Minibinder variants against a mycobacterial polyketide cyclase/dehydrase

The target was a protein of the polyketide cyclase/dehydrase and lipid transport family from Mycobacteriaceae.

Target sequence: MARGRLEHTADIAAPPEAVAAFLADLVNYEALHPMLVNVRRVPGGTDGATRYLAPHRMRRCGMPIRFTCRVELRTDGPGDIVSHTRQRPGIEMWSTVTVRPHGAGSRLREHVDITAPRLLMNTVLRDGGASHAAMWENLRRHFED

Starting binder sequence: PSDAEEILEEARRMLEEAQRSEEPDEELDSVKWFVYSYVGGGPSPEDAVELVDGVIELAEEDPEFFRELLAFFREKRRRMQ

Modelled complex:
Amino acid sequence: MARGRLEHTADIAAPPEAVAAFLADLVNYEALHPMLVNVRRVPGGTDGATRYLAPHRMRRCGMPIRFTCRVELRTDGPGDIVSHTRQRPGIEMWSTVTVRPHGAGSRLREHVDITAPRLLMNTVLRDGGASHAAMWENLRRHFED
Amino acid sequence: PSDAEEILEEARRMLEEAQRSEEPDEELDSVKWFVYSYVGGGPSPEDAVELVDGVIELAEEDPEFFRELLAFFREKRRRMQ
């Protein structure tokens, strides 16, 4: 297994509590994430976390590819959203998103720790990085447009 | 063993799991993502061809069950020419 990390920052012209509340439910991410479809809550969340199935659809070189992530998400104090994502084969991600006041709006920071098979890590970092960058830009537009 | 051989052995295990799975479509989608992720991650063109050909050969052992998967990888293989 290899280890990797992703980090993102975004400035959003909206109150921090509104941004954090929106991100506290993975169903809302469907409006933001370029590949998410039919996100749904499922039973079995632990320690204040809600469990979700998060199917993804994407196209690569004109070919449709699907995969499903299993996500547990909770809030961890004011403005912190913590999640654990599992994707076959053997990919796990631990994410912390913080939303803090910044100017008249908010600054979001995302930190993701990743474990994945060595041969897949570069793809996970590239595709994960690109999709999350798009997701945070769409979050900004959601509140500003 | 080469990286392609290692990936092909993992693909074999995933195909076998799909044959035993209550949700084979999810397992089959994972095989597509797995092989595509490896091919896109930087193997030599020769290793990529070897892997795709190997997956096709494995799936041809049960072509009715793997019909959609075979169509997917045969199209991928055609485009690698």

All structures and effects on binding described here were computed, not measured.

Step 1. The replacement F72→Q was predicted to underperform the parent sequence, which was the starting design. In helix 4 of the binder, F72 had rested against target M63, whereas the glutamine variant could not be placed reliably on the target. A polar amide was probably a poor partner for the nonpolar methionine side chain, and F72 stayed.

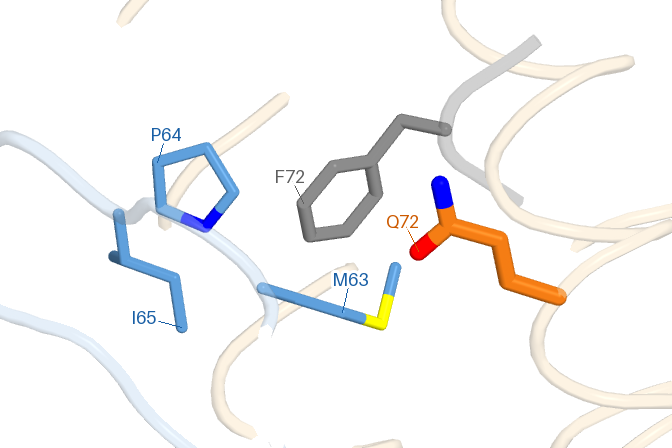
F72→Q laid onto the parent's pose, with the old side chain in gray, the new one in orange and target M63, P64 and I65 in blue. These views use one predicted model apiece and draw its polar contacts as dashes; the description keeps to bonds found in a majority of the models.

Step 2. For modelled binding, F72→M was neither a clear gain nor a clear loss relative to the parent sequence. Methionine kept the contact with target M63, although packing was lost between binder S37 and target T123 and between binder R79 and target M63. A flexible, nonpolar chain could apparently stand in for the ring, but the replacement was not carried forward.

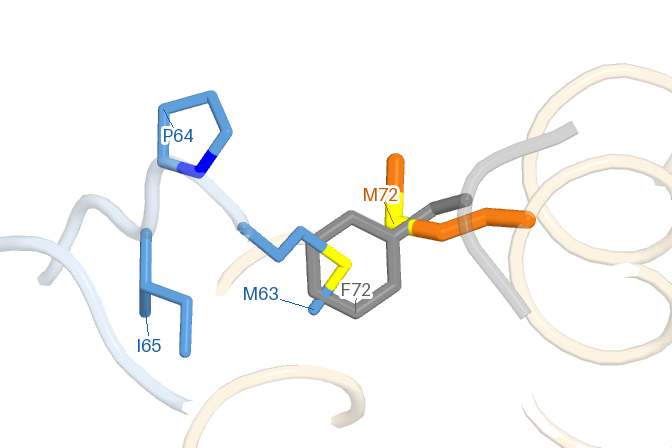
F72→M beside target M63, P64 and I65.

Step 3. W33→R with Y36→Q, compared with the parent sequence, was predicted to reduce affinity sharply. In binder helix 2, W33 had nestled among target I65, F67, Q87, P89, I91 and L120, while Y36 lay against target R60 and I65. No dependable binding arrangement emerged for the variant. Trading aromatic rings for polar chains plausibly undermined this largely hydrophobic packing, though the step did not separate the two effects. Both replacements were dropped.

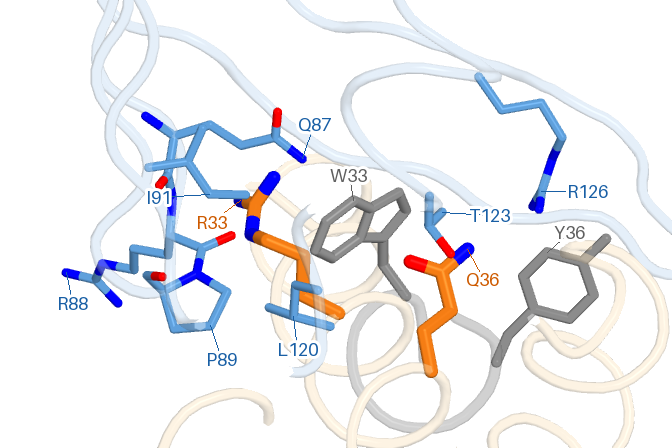
W33→R and Y36→Q laid onto the parent's pose, with target residues including Q87, P89, I91 and L120.

Step 4. F72→L fell far short of the parent sequence in the predictions. Where phenylalanine had met target M63, leucine left the binder's position uncertain. Since methionine had been tolerated and even glutamine had cost less, hydrophobicity alone could not explain the result. Leucine's branched shape may have fitted poorly, and F72 was retained.

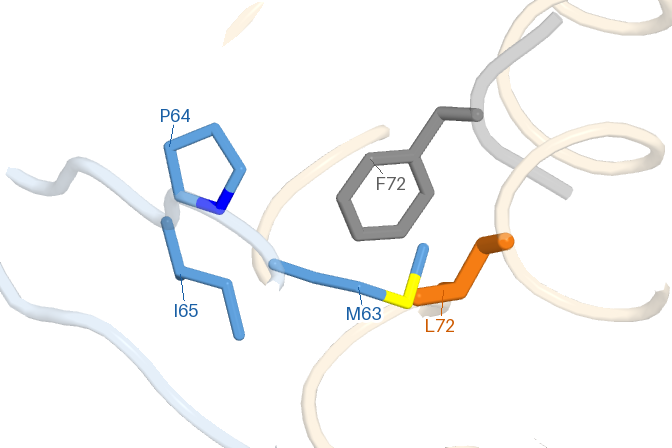
F72→L laid onto the parent's pose, near target M63, P64 and I65.

Step 5. In terms of predicted binding, W33→V was a large setback from the parent sequence. The tryptophan had spanned the target patch around I65, F67, I91 and L120, and the valine variant gave no trustworthy complex. Valine, though nonpolar, was probably too small to cover the same surface, so W33 remained.

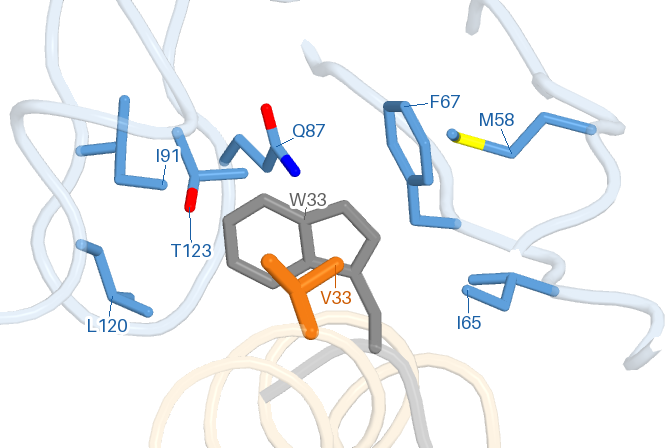
W33→V among target M58, I65, F67, Q87, I91, L120 and T123.

Step 6. G40→T was predicted to lower affinity relative to the parent sequence and was not kept. G40, in binder helix 2, had made no consistent contact with the target, and the variant could not be positioned with confidence, so the contacts did not explain the loss. Threonine might have crowded its surroundings or disfavored a backbone conformation open to glycine.

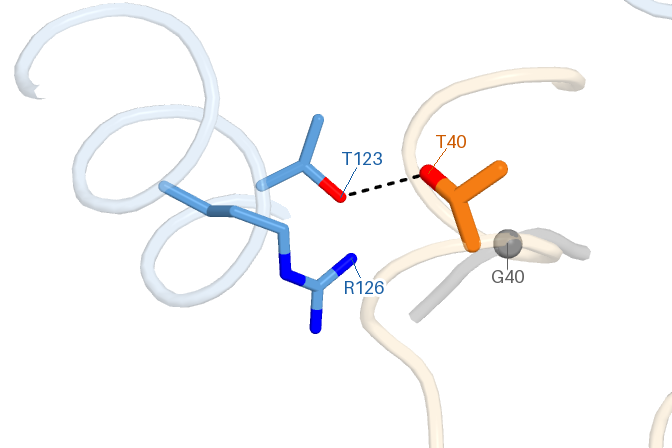
G40→T near target T123 and R126.

Step 7. I7→V roughly matched the parent sequence in computed binding. I7, in binder helix 1, had packed against target L119, which the shorter valine only grazed. Binder S37 also lost its packing against target T123. Neither contact seemed to contribute much in this setting, and with no gain the isoleucine stayed.

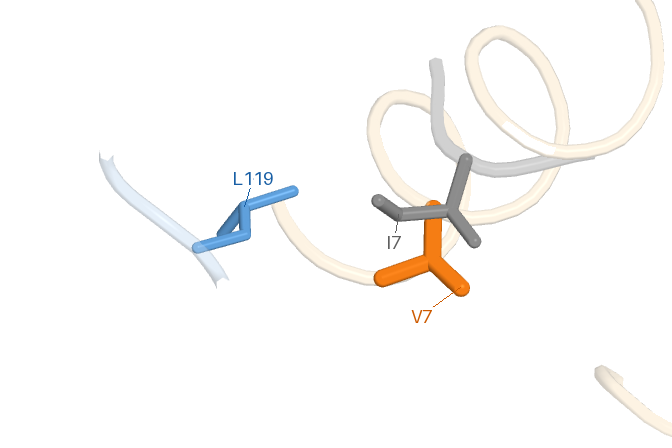
I7→V beside target L119.

Step 8. For predicted binding, W33→Q was a major decline from the parent sequence and was discarded. Tryptophan had lain across target I65, F67 and their neighbors, but with glutamine the model found no convincing placement. The smaller, polar side chain presumably lacked the broad nonpolar face needed to cover them.

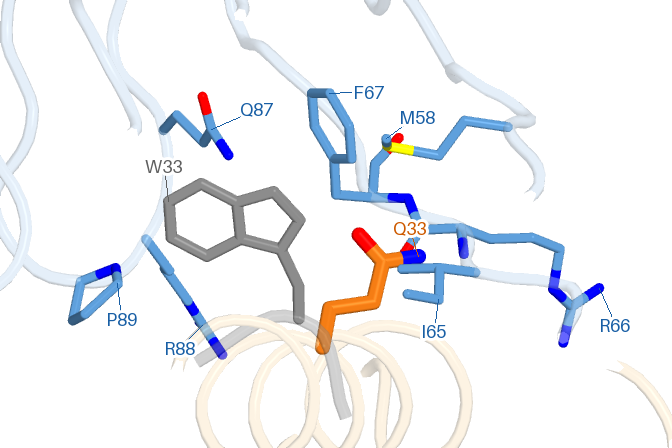
W33→Q laid onto the parent's pose, with target residues including I65, F67, Q87 and P89.

Step 9. Y36→V, compared with the parent sequence, was predicted to enhance affinity greatly. Valine preserved the tyrosine's contacts with target R60 and I65 and added target C61. Elsewhere, binder S37 lost its hydrogen bond and packing with target T123, and binder R79 came near the similarly charged target R59. The gain despite these apparent costs suggested that a compact, nonpolar side chain seated helix 2 better than the bulky phenol did. V36 became part of the parent sequence.

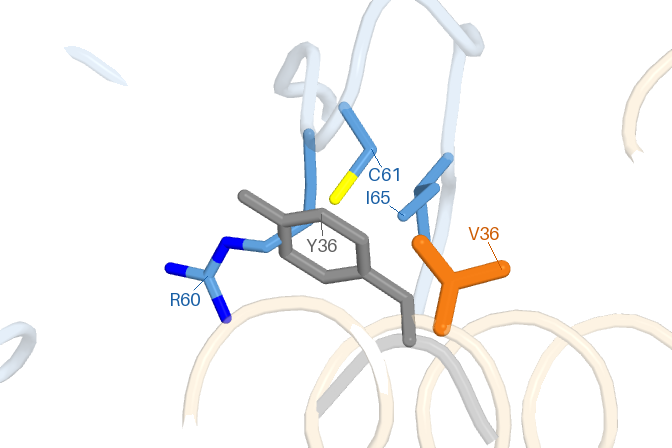
Y36→V with target R60, C61 and I65.

Step 10. R79→F was predicted to underperform the new parent sequence. R79, in binder helix 4, had leaned on target M63 and donated a hydrogen bond to the backbone of target G62, while phenylalanine made no lasting contact. Those interactions apparently outweighed any repulsion from target R59, and the arginine was retained.

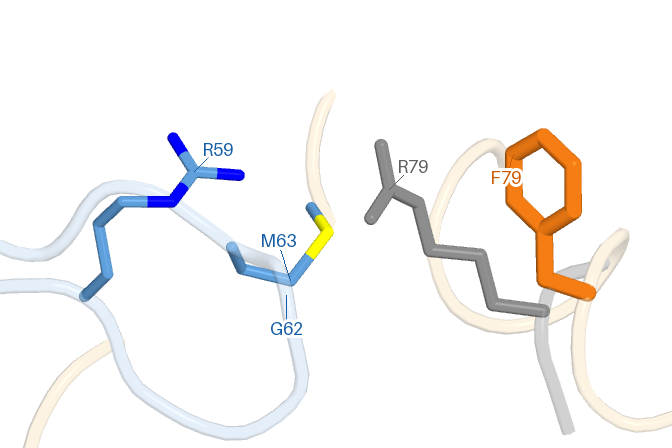
R79→F with target R59, G62 and M63.

Step 11. In modelled binding, E27→I with W33→R was a large loss against the parent sequence, and neither was kept. I27, in binder helix 2, still touched target R88 but could not form the glutamate's salt bridge. R33 lay against target I65 and F67, hydrogen-bonded to Q87 and paired with D127, but gave up the tryptophan's contacts with P89, I91 and L120. Binder E17 and E23 gained salt bridges to target R88 and R70, respectively, and binder S30 gained a hydrogen bond to the R88 backbone. The added polar contacts seemingly could not make up for the lost nonpolar packing. Earlier results at position 33 pointed to W33→R as the likelier cause, although it was not tested alone.

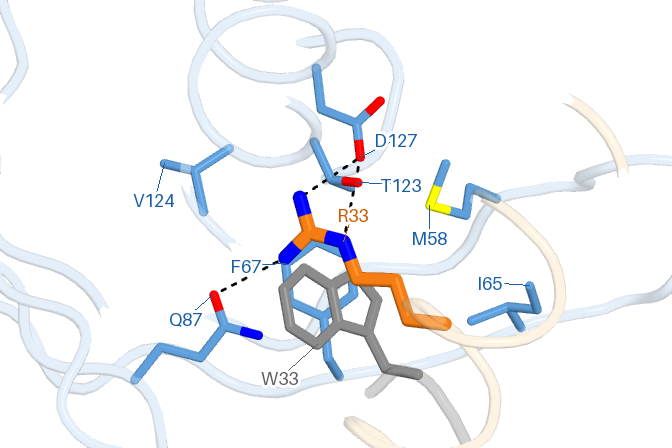
W33→R with target M58, I65, F67, Q87, T123, V124 and D127.

Step 12. K76→F was predicted to raise affinity above that of the parent sequence. In binder helix 4, the lysine had contacted target M63, and phenylalanine reached target C61 as well. An aromatic ring probably suited these sulfur-containing side chains better than a chain ending in a charge, and it extended the nonpolar contact that binder V36 already made with C61. F76 was carried forward.

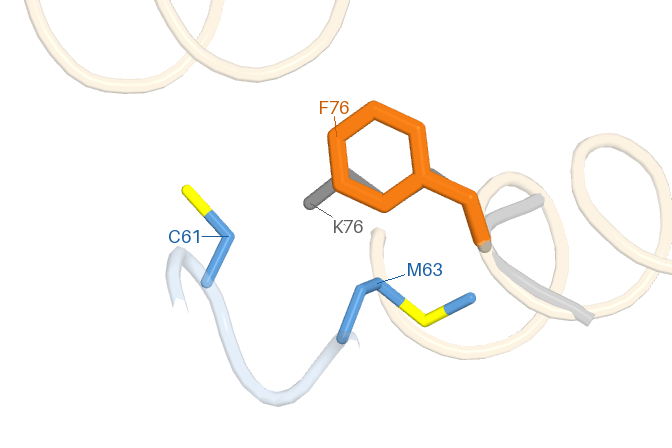
K76→F with target C61 and M63.

Step 13. F76→A ranked below the parent sequence in predicted binding. Alanine still touched target M63 but no longer reached C61, and binder V36 lost its contact with target I65. This suggested that the benefit of F76 depended on its size and reach, beyond simply removing the lysine's charge. F76 stayed.

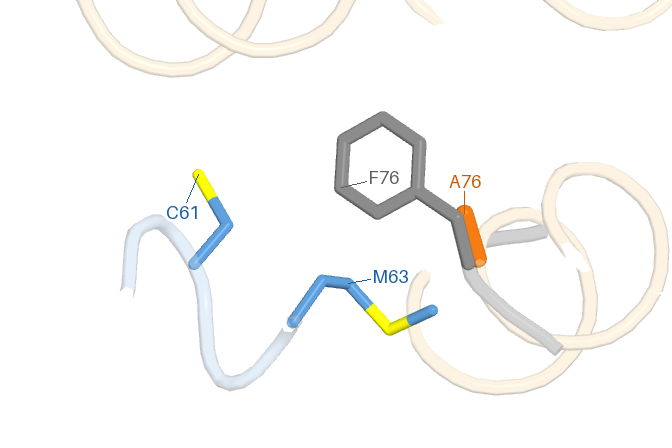
F76→A with target C61 and M63.

Step 14. In terms of computed binding, E10→I with E27→V was an improvement over the parent sequence. In binder helix 1, E10 had only brushed target P89, whereas isoleucine settled against it. In helix 2, V27 exchanged the glutamate's salt bridge with target R88 for packing on the same residue. Binder M14 and E17 also engaged R88, through packing and a salt bridge respectively. Binder I7 gained target L120, while W33 lost P89 and L120. Nonpolar side chains may have suited the proline ring and the arginine's hydrocarbon stem, with E17 taking over the charge pairing. Both replacements were carried forward, and neither could be credited alone.

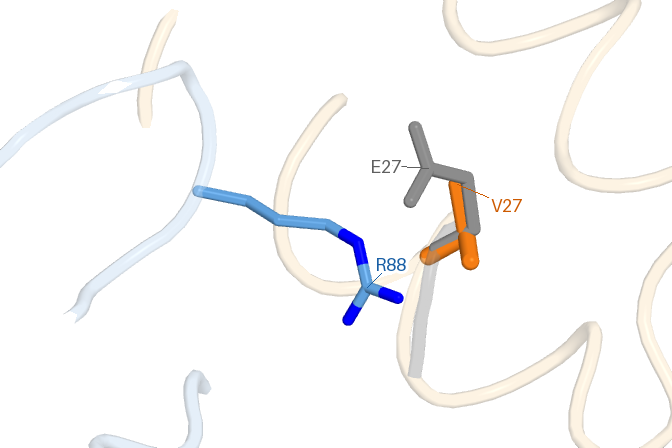
E27→V beside target R88.

Step 15. D3→E, compared with the parent sequence, was predicted to leave affinity about the same. Near the start of binder helix 1, D3 had formed a salt bridge with target R118 and touched L119. The longer glutamate kept only the L119 contact, which suggested that this salt bridge added little, perhaps because it was exposed to solvent. D3 was retained.

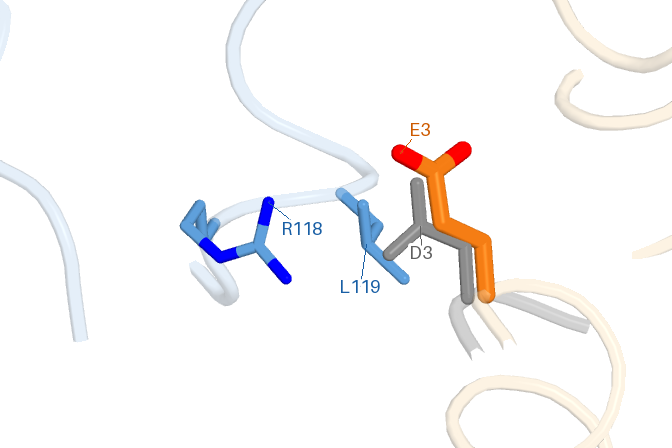
D3→E with target R118 and L119.

Step 16. W33→F was predicted to underperform the parent sequence and was not adopted. Phenylalanine held on to target I65 and F67 but lost Q87 and I91. Binder Y38 gained contact with target L119, while binder I7 and V27 parted from target L120 and R88, respectively. The smaller ring appeared to do only part of the tryptophan's job.

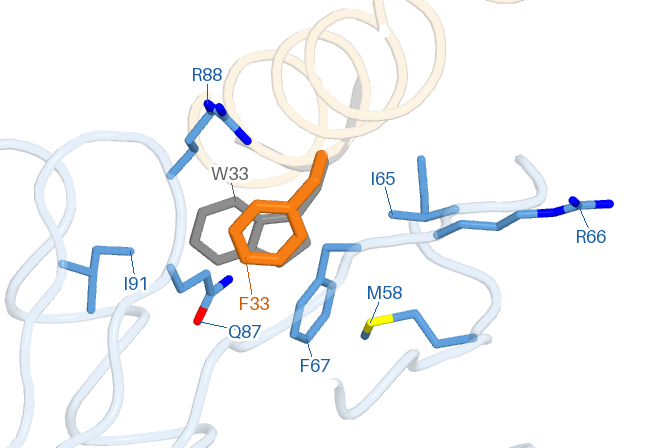
W33→F with target residues including I65, F67, Q87 and I91.

The best design overall came from step 14 and carried E10→I, E27→V, Y36→V and K76→F. It was predicted to bind far better than the starting design, and its interface was modelled with confidence.

Final binder sequence: PSDAEEILEIARRMLEEAQRSEEPDEVLDSVKWFVVSYVGGGPSPEDAVELVDGVIELAEEDPEFFRELLAFFREFRRRMQ

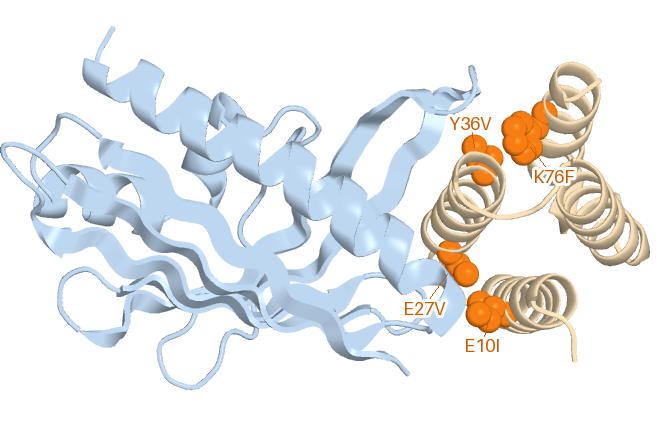
The whole final complex, with the target in pale blue, the binder in pale orange and the side chains that differ from the start as orange spheres.

Taken together, the predictions favored a binder anchored by helix 2, with tryptophan at position 33 against target I65, F67, Q87 and I91, and a compact valine at 36 against target R60, C61 and I65. On helix 4, they favored phenylalanine or methionine at 72 beside target M63, phenylalanine at 76 across target C61 and M63, and arginine over phenylalanine at 79. Around target R88 and P89, they favored nonpolar I10 and V27 as a pair, in a design where the acidic binder residues E17, E23 and E26 met the charges of target R70 and R88. Conservative replacements at binder positions 3 and 7 made little difference.

The predictions argued against smaller or polar side chains at binder position 33, glutamine or leucine at 72, alanine or lysine at 76, and threonine in place of G40. Overall, they favored nonpolar side chains sized to each patch of the target, with salt bridges supplementing that packing.